# Minibinder variants against a FeeM domain protein

The target is the N-acyl amino acid synthase FeeM catalytic core domain-containing protein from a Verrucomicrobiota bacterium.

Target sequence: MNPTGQIKTPLETEVTDRQSGSEYRFGRNAEYKLIVARTLEERKRAWRLVYRSYLDKGYAQPDPDELWYGVYDALMQTTTFLVSRNGRDVATLTIVFDSALGLPADKLYCDELDVLRRNGRRLCEIISLVSEESDRKQCIEVLKHMFKPAYLMACKLVDATDFIITVNPHHSSYYERKMLFRRHGDIKFYDKVNGAPAVLLILDLEEAPGRYIEHYGLETGSFVHHFLDARTVSEAVWFLAENIGRRGRDELLAFFRRKKPSYFAVIDHEGAVRDTFRGAHSEDAAPACAQACPPDAERMMASGMA

Starting binder sequence: NIEEKKQLKSNLEEAIQRDINFLKKYGKKYSKKKYQENIQAIKEFKKLVQDIHFEILEDEARL

Co-folded model of the target and the binder:
């Protein structure tokens, strides 16, 4: 659907059925559905997924509400993608855009991130990346489909220049080898997560298309084809433009006012960081994506399912 | 709101310029067909920008 309400162009009507209109579907027989989680109920579905996964991994403490979220989730620009398979939620990814509140990674890497900020970089961070798909091929397919709209949101709709992520070094290989993230700075340790080691990974979104072409080539079906195919990119941008906005925002902020009134020392009633805010970075940061994704390709090949 | 639409329009204009620059740098590596597909995508982005522009003008006229 055209966000302006005008009659769709012929090319919009020729979009593949899996990504046309307001619905993003993929997989065999279109079994997967991807949405931007806009309403409180959609956000709770994503937060419940994160809670389950992080509790199992020891990152979260038991909580009667069984939801994982923090002050960064209340920010106006924070965007959450949610994937379901046949009506069951199976994966989620959240992007936090830099602001006066900073980013969750500032807990460990504020000095390194501040250098990037002083050099004019516009940062965003991938957090709360969770997948419950048991099959490794399907997990990878789901990840690719979540990262595509996240990439397009960051570089085309918000004009960010860099993705950042903190991960356990044991799991960094996928991001470095497949997504072409680069390590930035030293390994550091999260005191609150039993001293879990972390490494900061950065993907320069301005150079990434060229690096993908040089690394993968332009073959049909390649990783590059998935992200850089002009028709697919065009379809994804229309999907994002249609699904991003303030609908559901009032209910979401009312939930935060009720459950987390302390957030409103930092944000105003619209979800923007207050002009008067002088605080340090949030203490609620946790390792992003540390164990959400499948292990590296070697483990998948060893299983004989590749 | 009007200011959010203006910001979105500005961001898309920047993205279009980056796509143009990308094609100047890497366009030789594309086949003629793939190159034309990228040109068509830029035209689609420009159409989106124009649609947002008209929405802004209509919203401002109601003020």
């Amino acid at each position: 659907m055209n966000p302006t309400g005008q009659i769709k162009t012929p090319l919009e009507t020729e979009v593949t059925d899996r990504q046309s209109g307001s619905e993003y579907r993929f997989g065999r027989n279109a079994e997967y559905k991807l949405i931007v989680a806009r309403t409180l109920e959609e956000r709770k579905r994503a937060w419940r997924l994160v809670y389950r996964s992080y509790l199992d991994k020891g990152y979260a403490q038991p909580d009667p509400d069984e939801l994982w979220y923090g002050v960064y989730d209340a920010l106006m620009q924070t965007t959450t993608f949610l994937v379901s398979r046949n009506g069951r939620d199976v994966a989620t990814l959240t992007i936090v855009f830099d602001s006066a509140l900073g980013l969750p990674a500032d807990k460990l890497y504020c000095d390194e991130l501040d250098v990037l900020r002083r050099n004019g970089r516009r940062l965003c961070e991938i957090i709360s990346l969770v997948s419950e798909e048991s099959d490794r091929k399907q997990c990878i397919e789901v990840l690719k489909h979540m990262f595509k709209p996240a990439y397009l949101m960051a570089c085309k709709l918000v004009d960010a220049t860099d993705f950042i992520i903190t991960v356990n070094p044991h799991h960094s290989s996928y991001y470095e080898r497949k997504m072409l993230f680069r390590r930035h700075g030293d390994i550091k340790f999260y005191d609150k997560v039993n001293g879990a080691p972390a490494v900061l990974l950065i993907l320069d979104l301005e150079e990434a298309p060229g690096r993908y072409i040089e690394h993968y080539g332009l073959e049909t079906g390649s990783f590059v084809h998935h992200f850089l195919d002009a028709r697919t990119v065009s379809e994804a941008v229309w999907f994002l433009a249609e699904n991003i906005g303030r609908r559901g925002r009032d209910e979401l902020l009312a939930f935060f006012r009720r459950k987390k009134p302390s957030y409103f020392a930092v944000i105003d009633h619209e979800g923007a960081v207050r002009d008067t805010f002088r605080g340090a970075h949030s203490e609620d940061a946790a390792p992003a994506c540390a164990q959400a994704c499948p292990p590296d390709a070697e483990r998948m090949m060893a299983s004989g399912m590749a | 709101n009007i200011e959010e639409k203006k910001q979105l329009k500005s961001n898309l204009e920047e993205a279009i310029q980056r796509d143009i620059n990308f094609l100047k740098k890497y366009g030789k590596k594309y086949s003629k067909k793939k190159y034309q597909e990228n040109i068509q995508a830029i035209k689609e982005f420009k159409k989106l920008v124009q649609d947002i522009h008209f929405e802004i003008l209509e919203d401002e006229a109601r003020l």

All structures and outcomes are computed rather than measured, and each effect comes from comparing predicted interfaces.

Trial 1. The starting binder, as the first parent sequence, receives A15->G and Y26->A in helix 1. Its A15 rests against target K156, and its Y26 against target G210. If both changes are made, the target is predicted to find the binder a much looser partner. The variant has no reliable placement on the target. Glycine may destabilize the helix, and alanine lacks the ring that covered G210, so either could be responsible.

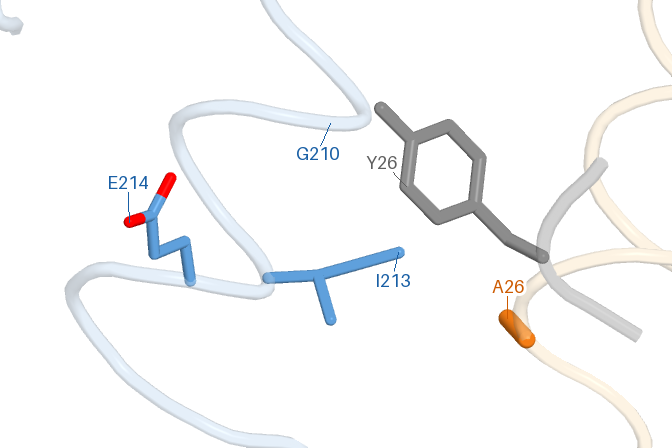
Y26->A is shown near target G210, I213 and E214, with the old side chain in gray, the new one in orange and target residues in blue. Only one of the repeated predictions is pictured each time, with dashes for its possible hydrogen bonds; the text follows the consensus of the predictions, so the two can differ.

Trial 2. K29->Y replaces a helix 1 lysine that grazes target I213, E214 and L218. The prediction is that this greatly weakens binding. No dependable bound structure emerges. A rigid, neutral ring may be a poor substitute for a flexible positive side chain beside the acidic E214.

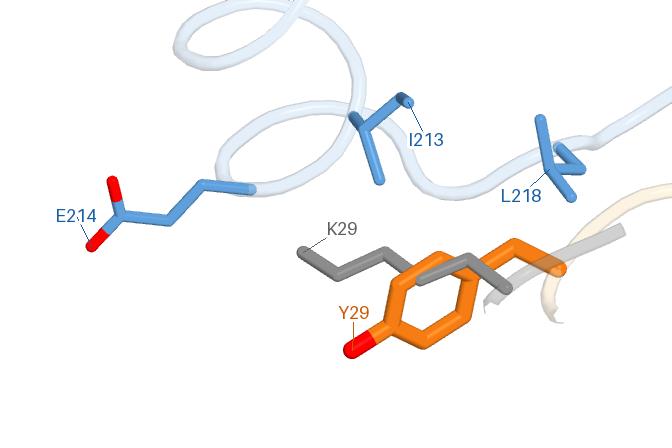
K29->Y is shown with target I213, E214 and L218.

Trial 3. N11->Y alters a helix 1 asparagine that hydrogen bonds to the backbone of target L157 and lies against L157, V158 and D159. With this change, the binder is expected to bind far less tightly. Its position on the target becomes uncertain. Tyrosine is probably too long to reproduce the short amide's bond to the backbone.

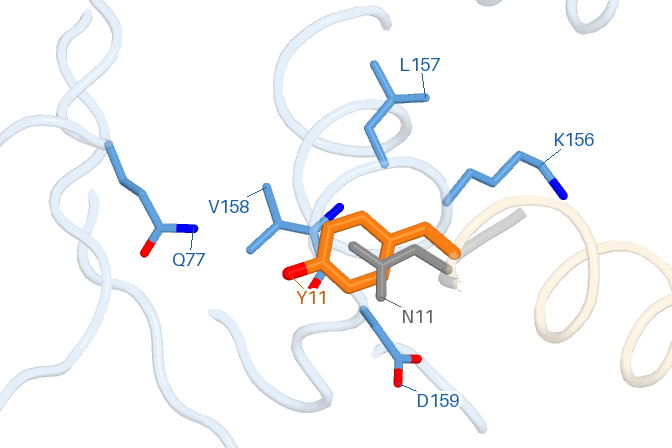
N11->Y is overlaid on the parent's pose, beside target Q77, K156, L157, V158 and D159.

Trial 4. D19->W and E55->V are made together. Binder D19, in helix 1, forms a salt bridge with target K156, while binder E55, in helix 2, has no lasting contact. The pair is predicted to make the binder a much looser partner. The complex cannot be modelled with confidence. Trading the salt bridge for a bulky ring is the likelier cause, though neither change is tested alone.

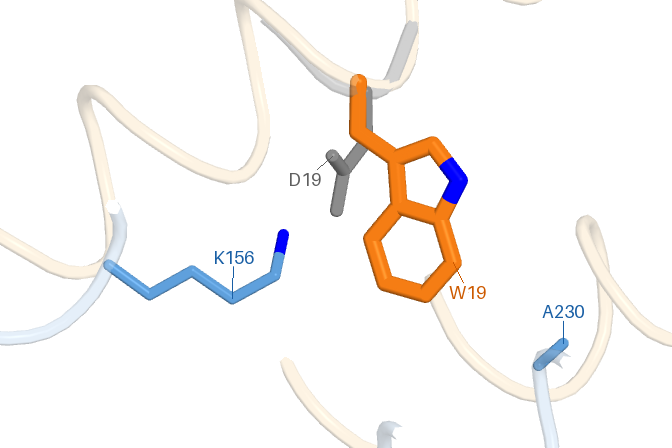
D19->W is overlaid on the parent's pose, beside target K156 and A230.

Trial 5. K29->R returns to the binder lysine that lightly contacts target I213, E214 and L218. The prediction is that this strengthens binding, and the variant becomes the parent sequence. R29 forms a salt bridge with target E214, and binder E37 gains a contact with target R231. Arginine keeps the positive charge, and its longer reach and broad charged tip probably let it engage the glutamate.

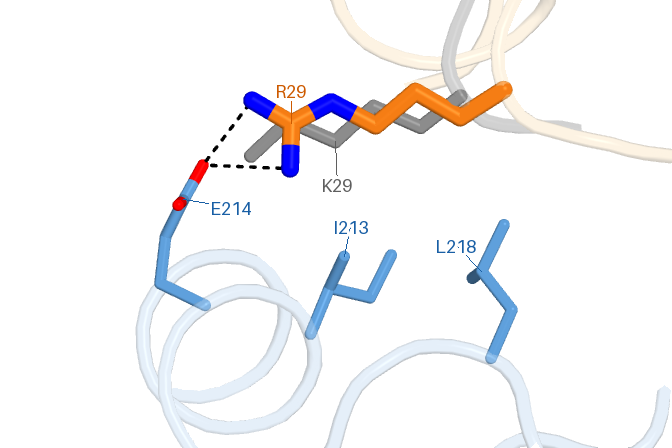
K29->R is shown with target I213, E214 and L218.

Trial 6. Y26->H and F45->N replace one aromatic residue in each helix. Binder Y26 covers target G210 and I213, and binder F45 sits against target K156, V233, S234 and V237. With both changes, the binder is expected to bind far less tightly. It finds no convincing position on the target. Smaller, more polar side chains probably cover these largely nonpolar patches poorly, although the share of each change is unknown.

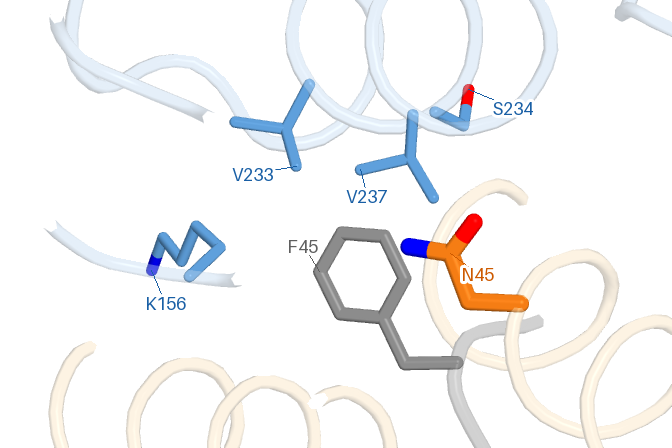
F45->N is shown with target K156, V233, S234 and V237.

Trial 7. E37->Y replaces a helix 2 glutamate that leans on target R231 and lies near the like charge of target D229. If this change is made, the target is predicted to find the binder a much looser partner. Y37 meets target A230, but binder N11, F45 and L48 lose their packing against target L157, S234 and W238, respectively. The ring may disturb the seating of both helices, outweighing any relief of charge repulsion.

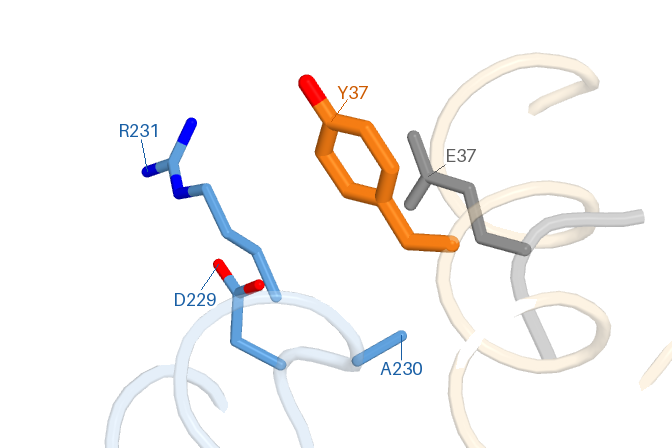
E37->Y is shown with target D229, A230 and R231.

Trial 8. E14->W replaces a helix 1 glutamate close to another acid, target D159. The prediction is that this weakens binding. W14 only brushes D159, and binder E55 gains a contact with target T9. The large ring seems to find little to pack against, but the contacts do not clearly explain the decline.

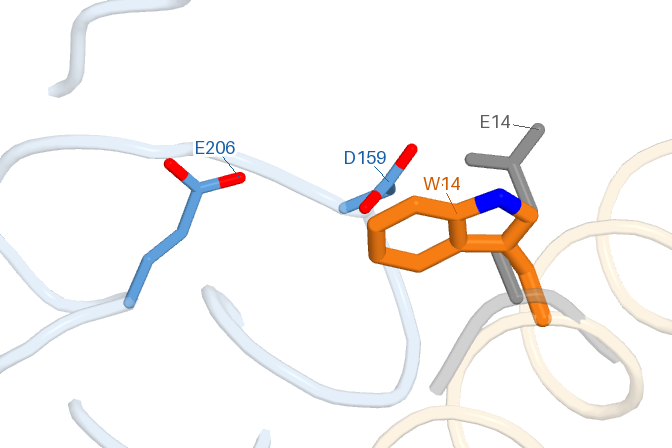
E14->W is shown with target D159 and E206.

Trial 9. E44->L and E55->Y both fall in helix 2. Binder E44 hydrogen bonds to target S234, while binder E55 has no regular partner. With these changes, the binder is expected to bind far less tightly. L44 rests on S234, Y55 stays unengaged, and the binder shifts. Its L12 reaches target K156, but its N11, E37 and F45 lose packing against target L157, R231 and S234, respectively. Leucine's side chain cannot make the hydrogen bond, which may help hold helix 2 in place, though a contribution from Y55 cannot be excluded.

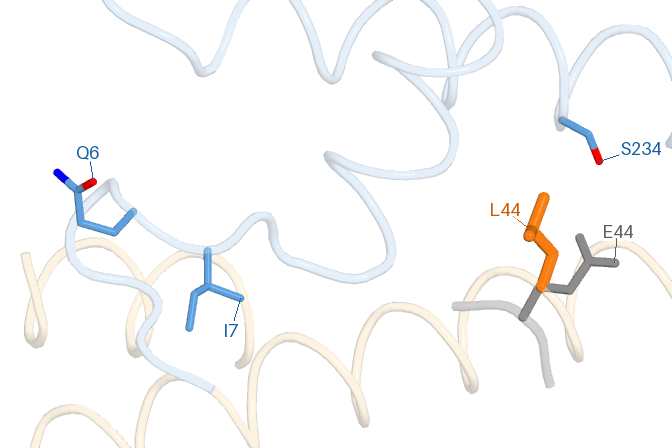
E44->L is shown with target Q6, I7 and S234.

Trial 10. N38->L and E44->H alter helix 2, where N38 skims target A230 and E44 hydrogen bonds to target S234. The pair is predicted to make the binder a much looser partner. The binder moves, placing L38 against target L228 and H44 against target V233. Its E37 and F45 lose their packing with target R231 and S234. Both variants lacking E44 shift, which suggests an anchoring role, but each carries a second change.

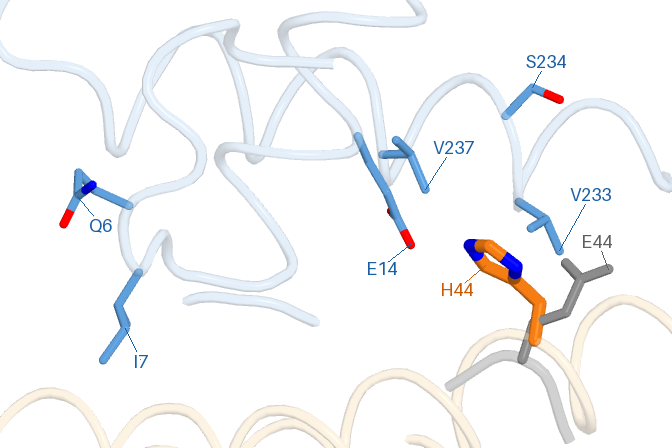
E44->H is shown with target Q6, I7, E14, V233, S234 and V237.

Trial 11. N38->F changes only the binder asparagine that skims target A230. The prediction is that this weakens binding. F38 makes fuller contact with A230 and binder L12 reaches target L157, while binder E37 parts from target R231. That contact also disappears in the variant containing L38, so a larger nonpolar group here may displace this stretch of helix 2.

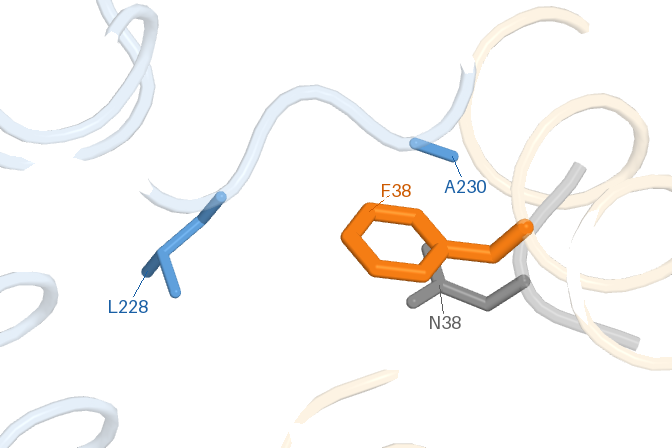
N38->F is shown with target L228 and A230.

Trial 12. R18->G and Y30->W are combined. Binder R18, in helix 1, hydrogen bonds to the backbone of target C155 and forms a salt bridge with target D159. Y30, in the binder's loop, lies against target I213 and L218. With both changes, the binder is expected to bind far less tightly. No trustworthy bound arrangement results. Glycine gives up both polar links and may loosen the helix, although the larger loop ring could also contribute.

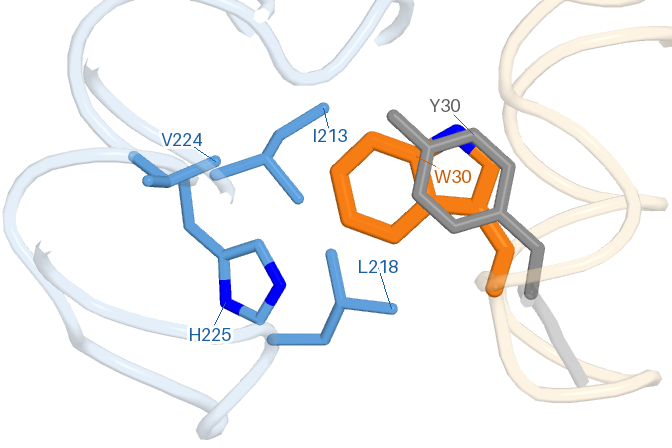
Y30->W is shown with target I213, L218, V224 and H225.

Trial 13. F45->I and F54->I replace two helix 2 phenylalanines. F45 contacts target K156, V233, S234 and V237, while F54 has no persistent target contact. If both changes are made, the target is predicted to find the binder a tighter partner, and both enter the parent sequence. I45 keeps S234 and V237, and I54 remains unengaged. Binder L12, E44 and L48 gain packing against target L157, S234 and V237, respectively. A smaller but still hydrophobic residue at 45 may let its neighbors settle closer, though its effect is not separated from that of I54.

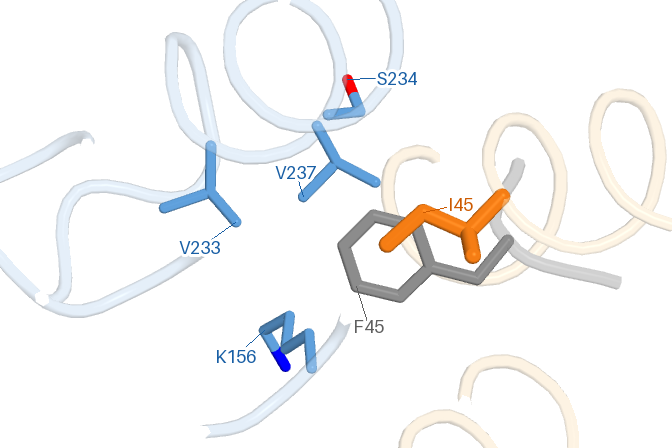
F45->I is shown with target K156, V233, S234 and V237.

Trial 14. A41->I replaces a helix 2 alanine that sits against target A230. The prediction is that this greatly weakens binding. The variant cannot be placed reliably. The helix probably passes so close to the target here that a methyl group fits and a branched side chain does not.

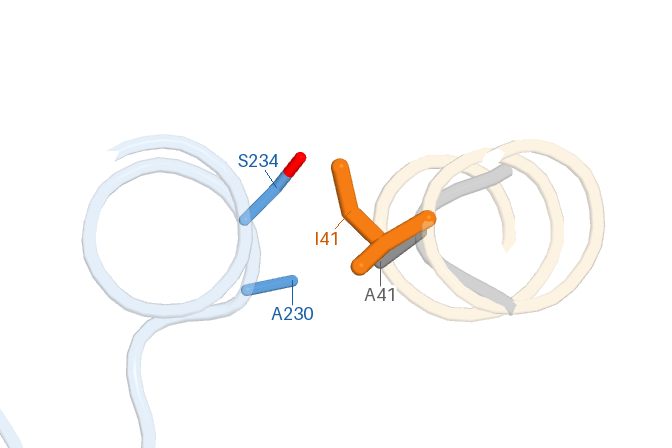
A41->I is shown with target A230 and S234.

Trial 15. R18->K and R29->Y replace two helix 1 arginines. R18 bonds to the backbone of target C155 and pairs with target D159, while R29 pairs with target E214. With these changes, the binder is expected to bind far less tightly. K18 forms salt bridges with target D159 and E206, but loses the backbone bond and sits near the positive target R122. Y29 gives up the salt bridge and merely grazes target L218, and binder L48 loses target V237. Tyrosine at 29 is already unfavorable alone in trial 2, so the cost of K18 is uncertain.

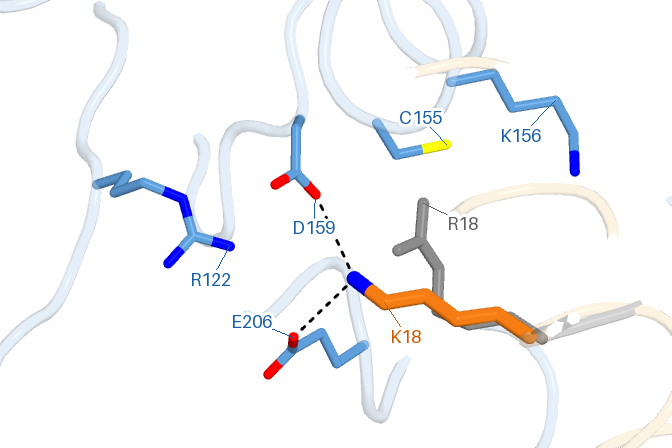
R18->K is shown with target R122, C155, K156, D159 and E206.

Trial 16. K47->E and D51->K reverse two charges in helix 2. K47 lies against target W238, which D51 touches only lightly. The pair is predicted to make the binder a tighter partner, and both changes join the parent sequence. K51 now rests against W238, while E47 only brushes it. Binder L12 gains target K156, and binder E14 comes near the like charge of target D159. Lysine's long chain and positive tip suit an aromatic ring, and position 51 may present them better, but neither change is tested alone.

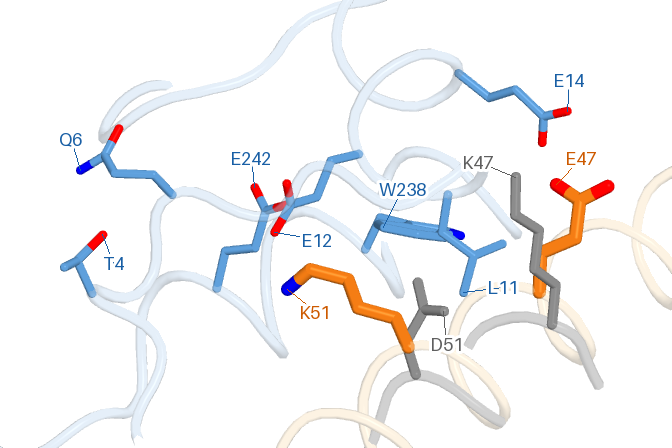
D51->K and K47->E are shown with target residues including Q6, L11, W238 and E242.

Trial 17. R62->K alters a residue near the end of helix 2 that makes no sustained target contact. With this change, the binder is expected to bind about as tightly, and the parent sequence is kept. K62 is likewise unengaged, which probably explains why swapping one positive side chain for another matters little.

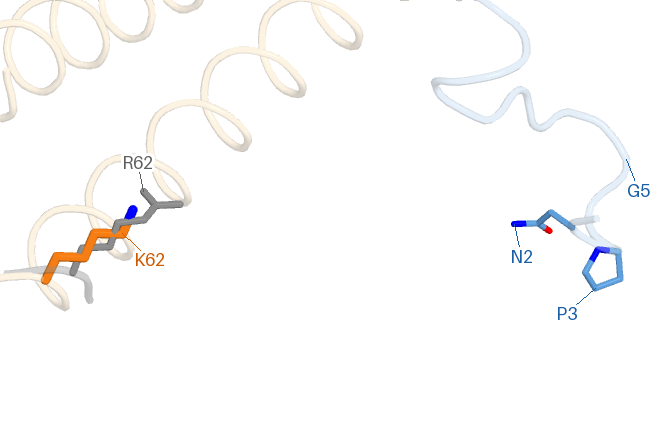
R62->K is shown with target N2, P3 and G5.

The best design in the series is the trial 16 variant, which carries K29->R, F45->I, K47->E, D51->K and F54->I. Its interface is modelled with confidence, and it is predicted to bind far more tightly than the starting binder.

Final binder sequence: NIEEKKQLKSNLEEAIQRDINFLKKYGKRYSKKKYQENIQAIKEIKELVQKIHIEILEDEARL

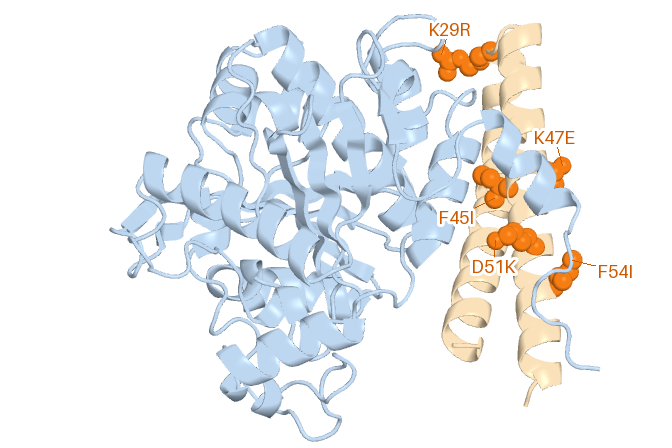
The final complex is shown with the target in pale blue, the binder in pale orange and the side chains that differ from the start as orange spheres.

The predictions favor a binder whose helix 1 meets target C155 to D159 with specific polar groups: asparagine at 11 and arginine at 18 for backbone hydrogen bonds, with R18 and D19 pairing with target D159 and K156. Binder L8, L12 and A15 supply the surrounding packing, and binder E4 pairs with target R246. Farther along, the binder's aromatic F22, Y26 and Y30 cover target P209, G210, I213 and L218. Arginine at 29, which reaches target E214, is the only retained change whose predicted benefit is shown alone.

On helix 2, the predictions favor a small residue at 41, glutamate at 37 and 44 against target R231 and S234, and aliphatic side chains at 45 and 48 along target S234, V237, W238 and A241. Lysine at 51, tested together with glutamate at 47, suits target W238. The predictions disfavor aromatic replacements at binder positions 11, 14, 29, 37 and 38, even where these remove a like-charge pairing, and added bulk at 41. Paired changes that strip the polar links at 18, 19 or 44, or replace the tyrosine at 26, also fare poorly.